A tyrosine on a helix, flanked by aliphatic side chains and arginines, marks the binding site on this target, a type II secretion system F family protein from Pseudomonadota.

Target sequence: SQLRARGLTPITVDPLAGAGLAQRSGRSMFVRRLSTQEQALFTRQLASLIVSGLPLDEALGALADQAERQYVHELLAGIRAEVMGGSSLSVALAQHPKDFPDIYRALVSAGEHSGNLGVVLERLATYIETRNALTS

The binder was a nanobody (VHH), which began as: EVQLVESGGGLVQPGGSLRLSCAASGGTISTDVMGWFRQAPGKEREFVAAILVYAGITAYADSVKGRFTISADNSKNTAYLQMNSLKPEDTAVYYCAKFIGGPDFDWGQGTLVTVSS

Folding the sequences together gives this model.
């Protein structure tokens, strides 16, 4: 179709084969929103790094570098940039309300203010992981 | 599937208090992330309060901090919102919600709170 021709050379054989191979996971590659699984993974991994003593900006950078999808890389790099500019994590997450709902951000904010960010993230991760497994 | 039923709404004078209840059935709330939202006429639904029930960690919108308290009673499988020092701008339908991951929530039916002289 004409949308498929945008930004891609239609002559190359590999784009069609790649699109077919990635049809189940490739649709998630183009979605401009975290999946529930990606939200859980981010939350878990960030919790682990924060608990281990890594500064927030370094933790976010490491997670951005390891991101499997370009959208996730861009998201985490953007959040990191806000944190490096002086924003708290909860304020940085507020720029992405589709990925981090009000409840999530409010609990993160409470964790930051009480010095319990690692605990909040760990419990949120456990909760999201458990809910995600039940819905599969 | 968990069902959420709110109760405790009503008419109250400015400065008064109400306690809202959110009874859950079809599952326990003891490990849940629960919250309250509200929607005034002509406005978008807005966040009010949240509790990570297992850890007892609570969070509040700035507009209600110091006046509202969220809590949960696992023996009654119920979340609560204690609303003190109520103002006319608190008038809204209040919804109990359970965060279920991603962008998704399970919602109650709502209970009307009217603050008016």
């Amino acid at each position: 179709s004409q949308l498929r021709a945008r930004g891609l050379t239609p002559i190359t054989v590999d784009p069609l084969a790649g699109a077919g191979l990635a049809q189940r996971s490739g649709r998630s590659m183009f979605v401009r929103r975290l999946s529930t699984q990606e939200q859980a993974l981010f939350t878990r991994q960030l919790a682990s790094l924060i608990v281990s003593g890594l500064p927030l900006d370094e933790a976010l950078g490491a997670l951005a570098d390891q991101a499997e999808r370009q959208y996730v890389h861009e998201l985490l790099a953007g959040i990191r940039a806000e944190v490096m500019g002086g924003s708290s994590l909860s304020v940085a997450l507020a720029q992405h309300p589709k990925d981090f709902p009000d409840i999530y951000r409010a609990l993160v904010s409470a964790g930051e203010h009480s010095g319990n960010l690692g605990v909040v993230l760990e419990r949120l991760a456990t909760y999201i992981e458990t809910r995600n497994a039940l819905t599969s | 599937e968990v069902q959420l039923v709110e109760s405790g709404g009503g008419l109250v004078q400015p400065g008064g208090s109400l306690r809202l209840s959110c009874a859950a059935s079809g599952g326990t709330i003891s490990t849940d992330v629960m919250g309250w939202f509200r929607q005034a006429p002509g406005k978008e639904r807005e966040f009010v309060a949240a509790i990570l029930v297992y850890a007892g960690i609570t969070a509040y919108a700035d507009s209600v901090k110091g006046r509202f308290t969220i809590s949960a009673d696992n023996s009654k499988n119920t979340a609560y919102l204690q609303m003190n020092s109520l103002k006319p701008e608190d008038t809204a339908v209040y919804y109990c919600a359970k965060f279920i991951g991603g962008p998704d929530f399970d919602w109650g039916q709502g209970t009307l709170v009217t603050v008016s002289s």

Residues are numbered sequentially along each chain, not by an antibody scheme. All structures and binding outcomes here were computed rather than measured.

At the outset, that tyrosine, target Y127, met binder D32 and V33 in CDR1 and F99 in CDR3. CDR2 covered target L107 and R123, while framework residues helped to enclose target I103. This nanobody served as the first working design, the one from which each variant was made and against which it was judged.

The first variant was V33M/D106H. Binder V33 rested against target Y127, while D106 in CDR3 had no lasting contact with the target. With these changes, the binder was predicted to grip far more loosely than the working design. M33 still met the tyrosine and H106 found no steady partner, but binder F37 lost target I103 and binder A50 lost target L107. The longer methionine may have disturbed nearby packing, although its effect was not isolated.

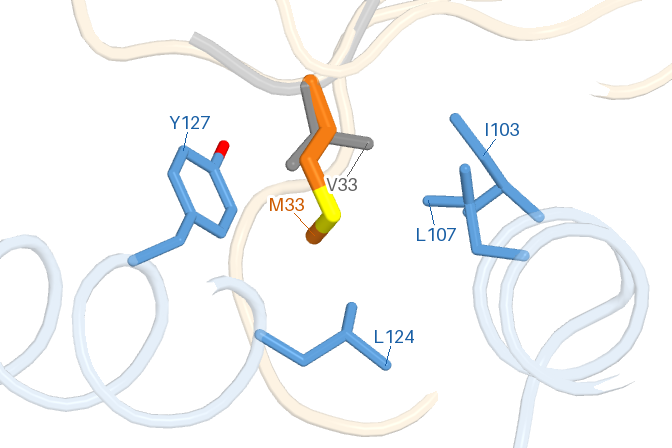
V33M is shown with the old side chain in gray, the new one in orange, and target I103, L107, L124 and Y127 in blue. Each close-up shows one of several predicted models, with close polar atoms joined by dashes; only those that persist from model to model count as bonds in the text.

L52A/F105M altered L52 in CDR2, which lay against target L107 and R123, and F105 in CDR3, which covered target P101 and I103. The pair greatly weakened predicted binding. The variant could not be placed reliably on the target, so its contacts were unknown. Trimming hydrophobic side chains in two loops at once may have removed too much support.

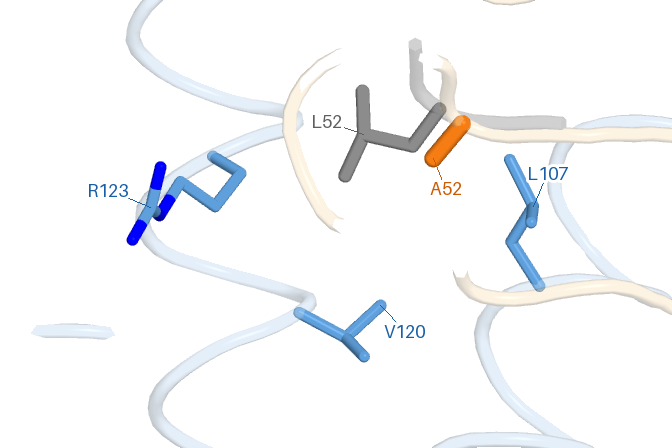
L52A is shown beside target L107, V120 and R123.

D32N/V33I changed neighbouring CDR1 residues that both touched target Y127. The computed result was a large setback. Binder N32 formed a hydrogen bond to that tyrosine and I33 reached target I103, L107, L124 and Y127, while binder A50 lost target L107. These mostly richer contacts did not explain the result, though removing a negative charge near the target's arginines may have mattered.

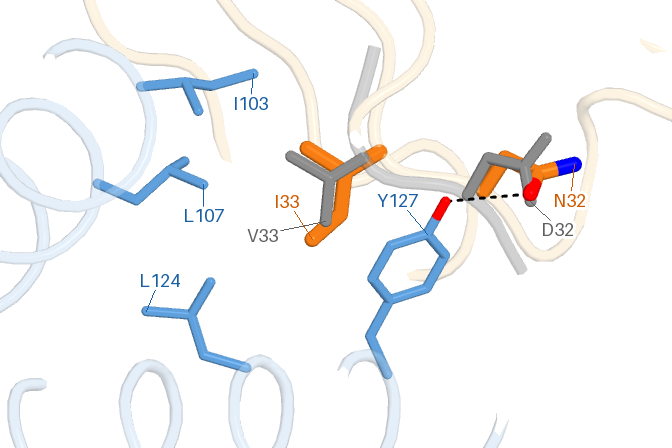
D32N and V33I appear with target I103, L107, L124 and Y127.

V33I/L52F enlarged the binder's valine on target Y127 and its leucine on target L107 and R123. This variant was predicted to bind more strongly, and it became the working design. Binder I33 contacted target I103, L107 and Y127, with a backbone hydrogen bond to the tyrosine, and binder F52 lay against target R123 and Y127. Target R131 gained hydrogen bonds from binder T31 and a salt bridge from binder D32, although binder A50 and Y54 lost their packing on target L107 and R123, respectively. The larger side chains probably fitted better around the tyrosine. Since V33I also appeared in the preceding setback, its companion change evidently mattered.

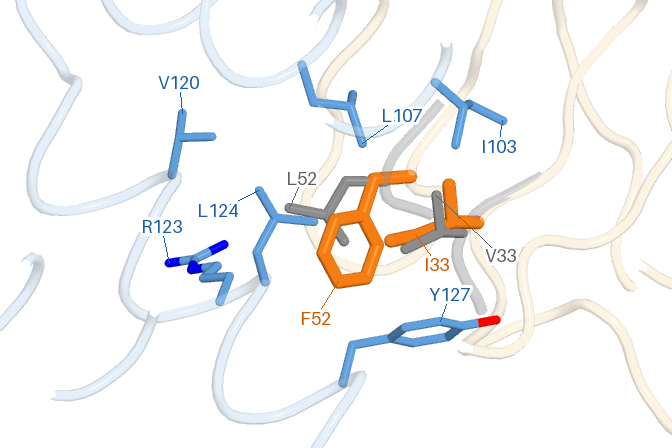
V33I and L52F are drawn among target I103, L107, V120, R123, L124 and Y127.

G35N/G102D replaced two binder glycines. G35 in CDR1 only grazed target I103, and G102 in CDR3 made a backbone hydrogen bond to target Q39. Once both were changed, the expected grip was much looser, and no dependable binding pose emerged. Glycine fits tight spaces and unusual backbone angles, and either position may have needed that freedom.

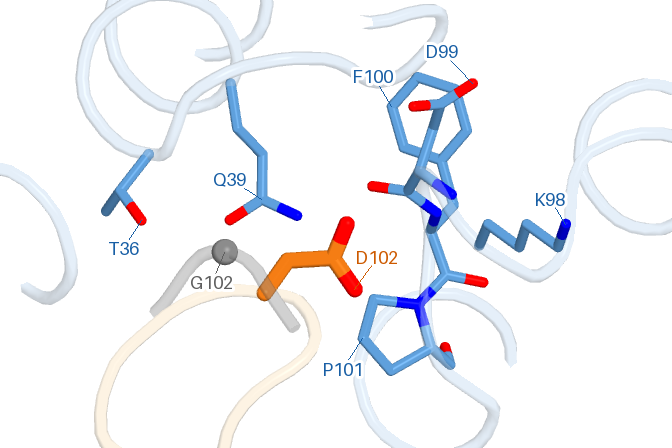
G102D is laid onto the earlier design's pose, near target T36, Q39, K98 and P101.

G101N/F105W lay within CDR3, where G101 brushed target T36, Q39 and I128, and F105 sat on target P101 and I103. The changes sharply weakened modelled binding and left the binder's placement uncertain. Both added bulk, so crowding of the loop was a plausible cause.

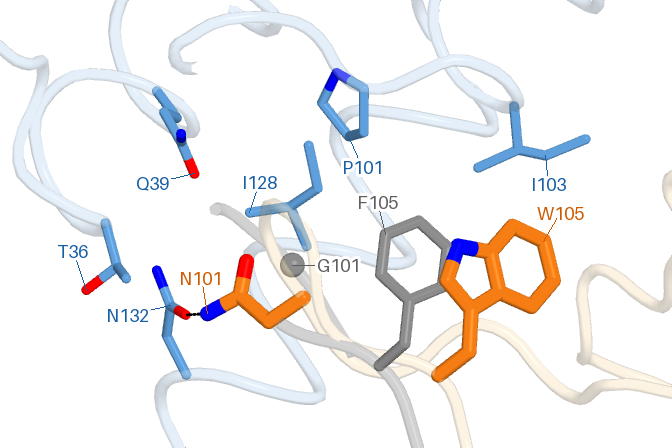
G101N and F105W are shown with target T36, Q39, P101, I103 and I128.

T31N/I57V involved T31 in CDR1, which hydrogen-bonded to target R131, and I57 in CDR2, which now leaned on target L107. The prediction was an improvement, and both changes were carried forward. N31 kept only the backbone hydrogen bond, and V57 held the same leucine. Nearby, binder F52 gained target L124, and binder Y54 settled against target R123 and T126. The smaller valine may have let CDR2 sit closer, but neither change was tried alone.

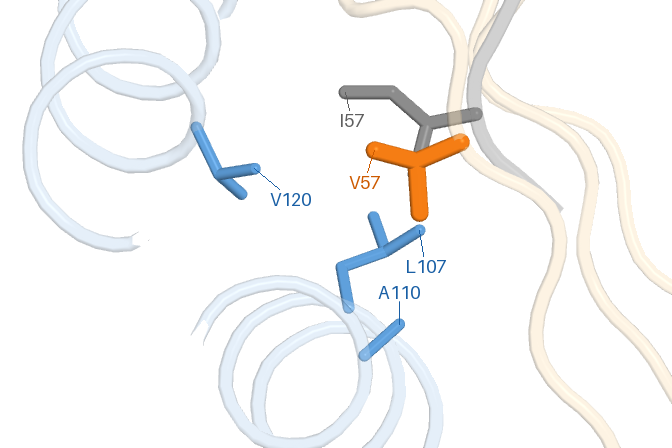
I57V appears beside target L107, A110 and V120.

F52Q/G101E exchanged the binder's phenylalanine amid target L107, R123, L124 and Y127, along with its glycine skimming target T36, Q39 and I128. This variant was predicted to bind far more weakly, and no trustworthy complex was found. Polar glutamine probably suited the largely nonpolar patch poorly, and glutamate may have strained CDR3.

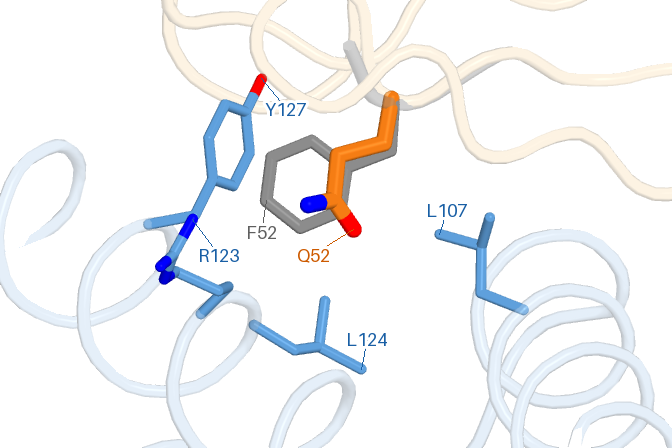
F52Q is superimposed on the earlier design's pose, with target L107, R123, L124 and Y127.

F52V/Y54W changed the same phenylalanine together with binder Y54, which touched target R123 and T126 and made a backbone hydrogen bond to the arginine. With this pair in place, the modelled grip was far looser. Binder V52 reached only target L107, and W54 kept only its packing against target R123. Binder F37 regained target I103, while binder P103 lost target R33. As with alanine and glutamine, the result suggested that position 52 needed a large hydrophobic side chain, though each came with a second change.

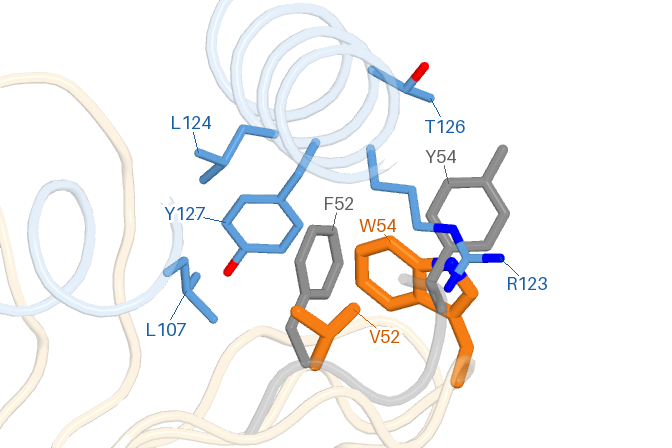
F52V and Y54W are drawn with target L107, R123, L124, T126 and Y127.

I100L/P103N altered CDR3, where I100 lightly touched target R131 and P103 rested on target R33. The changes strengthened predicted binding and joined the working design. L100 remained marginal, but binder N103 hydrogen-bonded to the backbone of target K98 and lay against target P101. Binder F99 also reached that proline, while binder Y54 lost target T126. Asparagine can donate hydrogen bonds and proline cannot, which may explain the gain, although I100L could have contributed.

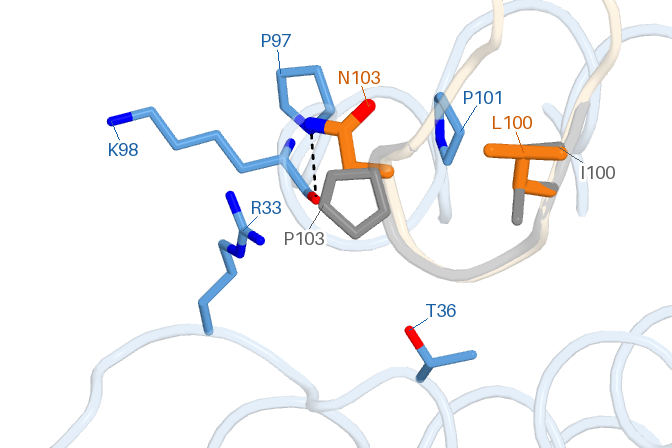
I100L and P103N are shown with target R33, T36, P97, K98 and P101.

T58V/F105L changed T58 in CDR2, which just reached target A110, and the binder's ring over target P101 and I103. The computed effect was roughly neutral, and the working design was retained. V58 stayed peripheral, and L105 only grazed target I103. The ring's packing thus seemed dispensable here, a caution against blaming earlier setbacks on its loss alone.

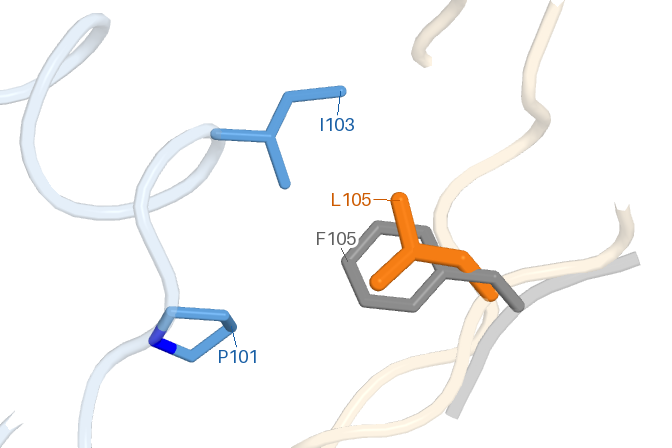
F105L appears next to target P101 and I103.

Y54V/N103G shortened the binder's tyrosine on target R123 and its asparagine on target K98 and P101. This variant was expected to bind about as strongly as the working design, and it was not adopted. V54 and G103 made only glancing contact with target R123 and P101, respectively, and binder F99 lost that proline. The thinner contacts did not explain the tie, and they cast doubt on the importance of the N103 hydrogen bond. Removing the binder's rigid proline may have mattered more.

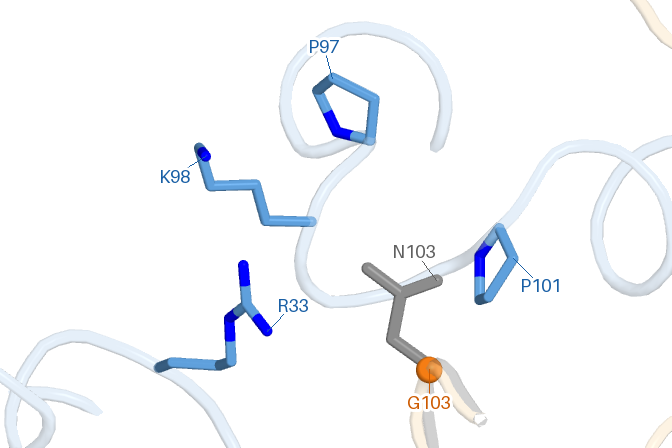
N103G is drawn near target R33, P97, K98 and P101.

A55Q/F99I replaced A55 in CDR2, which touched target R123, and binder F99, which lay among target P101, I103, Y127 and I128 with a backbone hydrogen bond to the tyrosine. After these changes, the binder was predicted to hold on far more loosely, and its position could not be established. Branched isoleucine probably could not span the space the ring had filled, though the larger glutamine may also have interfered.

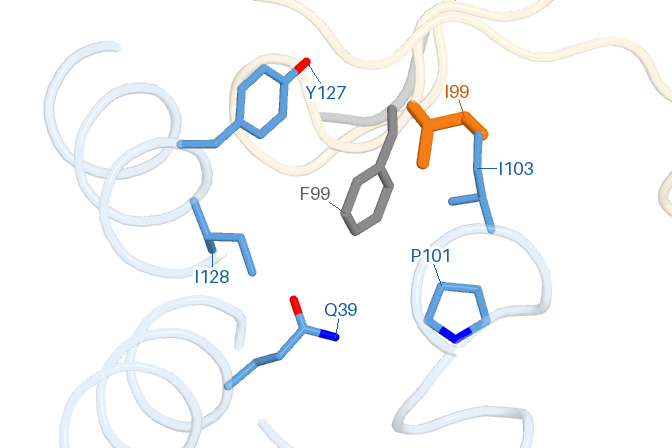
F99I is placed on the earlier design's pose, among target Q39, P101, I103, Y127 and I128.

A55G/G102D changed the binder's alanine on target R123 and the glycine whose backbone bonded to target Q39. Together they greatly weakened computed binding. Binder D102 kept that bond, touched target T36 and formed a salt bridge with target R33. However, G55 scarcely reached target R123, binder Y54 and F52 lost their packing against target R123 and Y127, respectively, and binder N31 lost its bond to target R131. The new salt bridge may have come at the price of shifting the other loops.

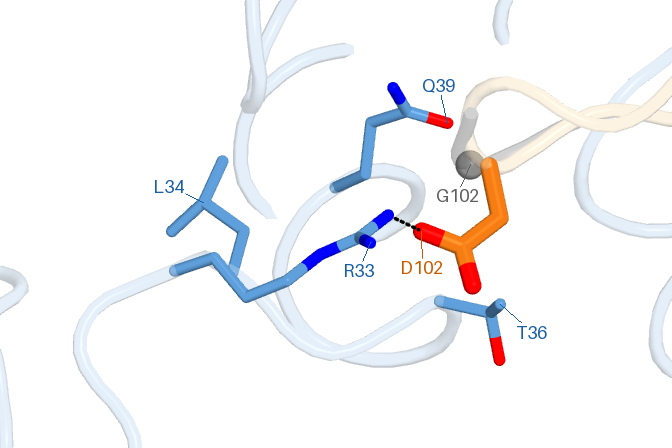
G102D is shown with target R33, L34, T36 and Q39.

F99W/G101T enlarged the binder's ring among target P101, I103, Y127 and I128, and its glycine near target T36, Q39 and I128. The predicted outcome was a severe setback. W99 kept the old contacts and added target Y104, and T101 met target T36 and R131. Yet binder G102 lost its bond to target Q39, and binder N103 slipped off target P101. The extra bulk probably displaced the adjoining stretch of CDR3.

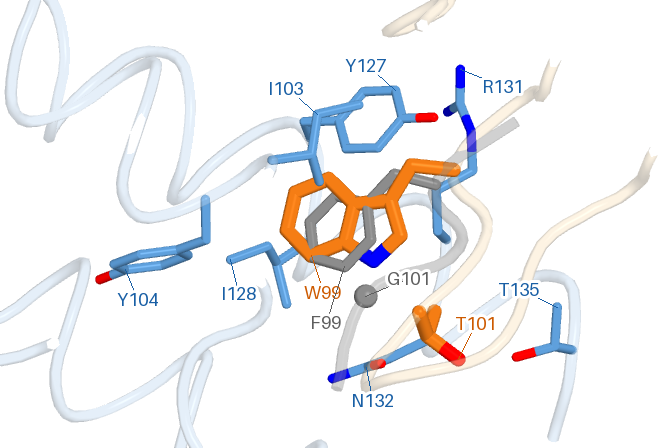
F99W and G101T appear with target I103, Y104, Y127, I128 and R131.

G35D/G102H replaced the binder glycines that brushed target I103 and bonded to target Q39. This variant was modelled as binding much more weakly, with no reliable arrangement on the target. A charge beside the hydrophobic patch or a bulky ring in CDR3 could each have been responsible.

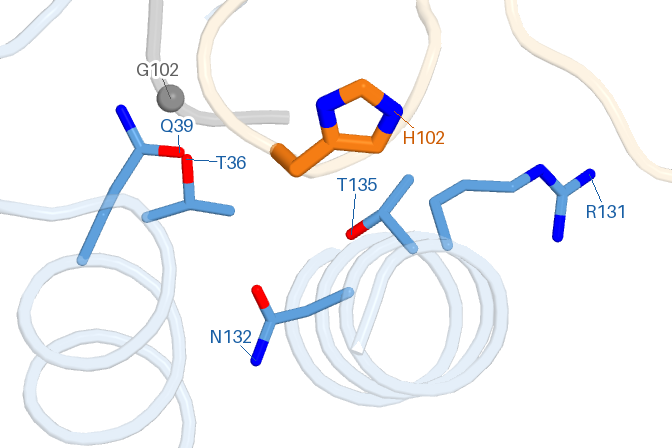
G102H is overlaid on the earlier design's pose, near target T36, Q39, R131, N132 and T135.

The best design overall combined T31N/V33I/L52F/I57V/I100L/P103N. It was predicted to bind far more strongly than the starting nanobody, and its interface was modelled with confidence.

Final sequence: EVQLVESGGGLVQPGGSLRLSCAASGGTISNDIMGWFRQAPGKEREFVAAIFVYAGVTAYADSVKGRFTISADNSKNTAYLQMNSLKPEDTAVYYCAKFLGGNDFDWGQGTLVTVSS

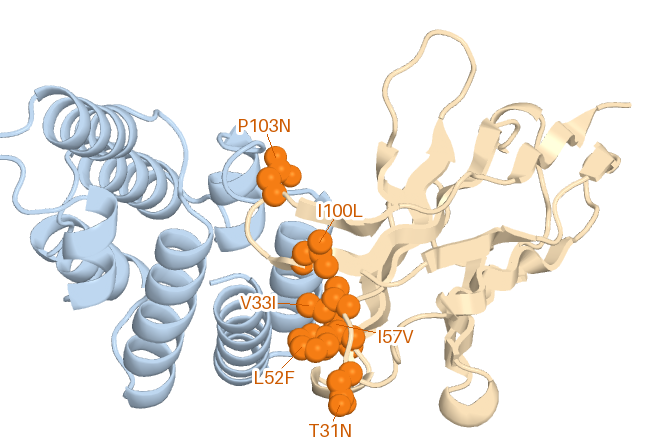
The final complex shows the target in pale blue and the binder in pale orange, with side chains that differ from the start as orange spheres.

Taken together, the predictions favored a binder that covered target I103, L107 and Y127 with closely fitted hydrophobic side chains. Binder I33, F52 and F99 carried this core, supported by F47, A50 and V57. Around it, the favored arrangement had acidic binder D32 paired with target R131, and backbone hydrogen bonds from binder N31 and G102 to target R131 and Q39. Binder positions 54, 58 and 105 tolerated certain aliphatic replacements, and position 103 accepted asparagine or glycine.

Because changes came in pairs, the warnings for single positions remain inferences. The predictions argued against small or polar residues at binder position 52, methionine at 33, loss of the charge at 32, a smaller or larger side chain at 99, and replacement of the glycines at 35, 101 and 102. They favored an overall fit around the target's tyrosine above extra contacts gained at the expense of that fit or of the CDR3 backbone.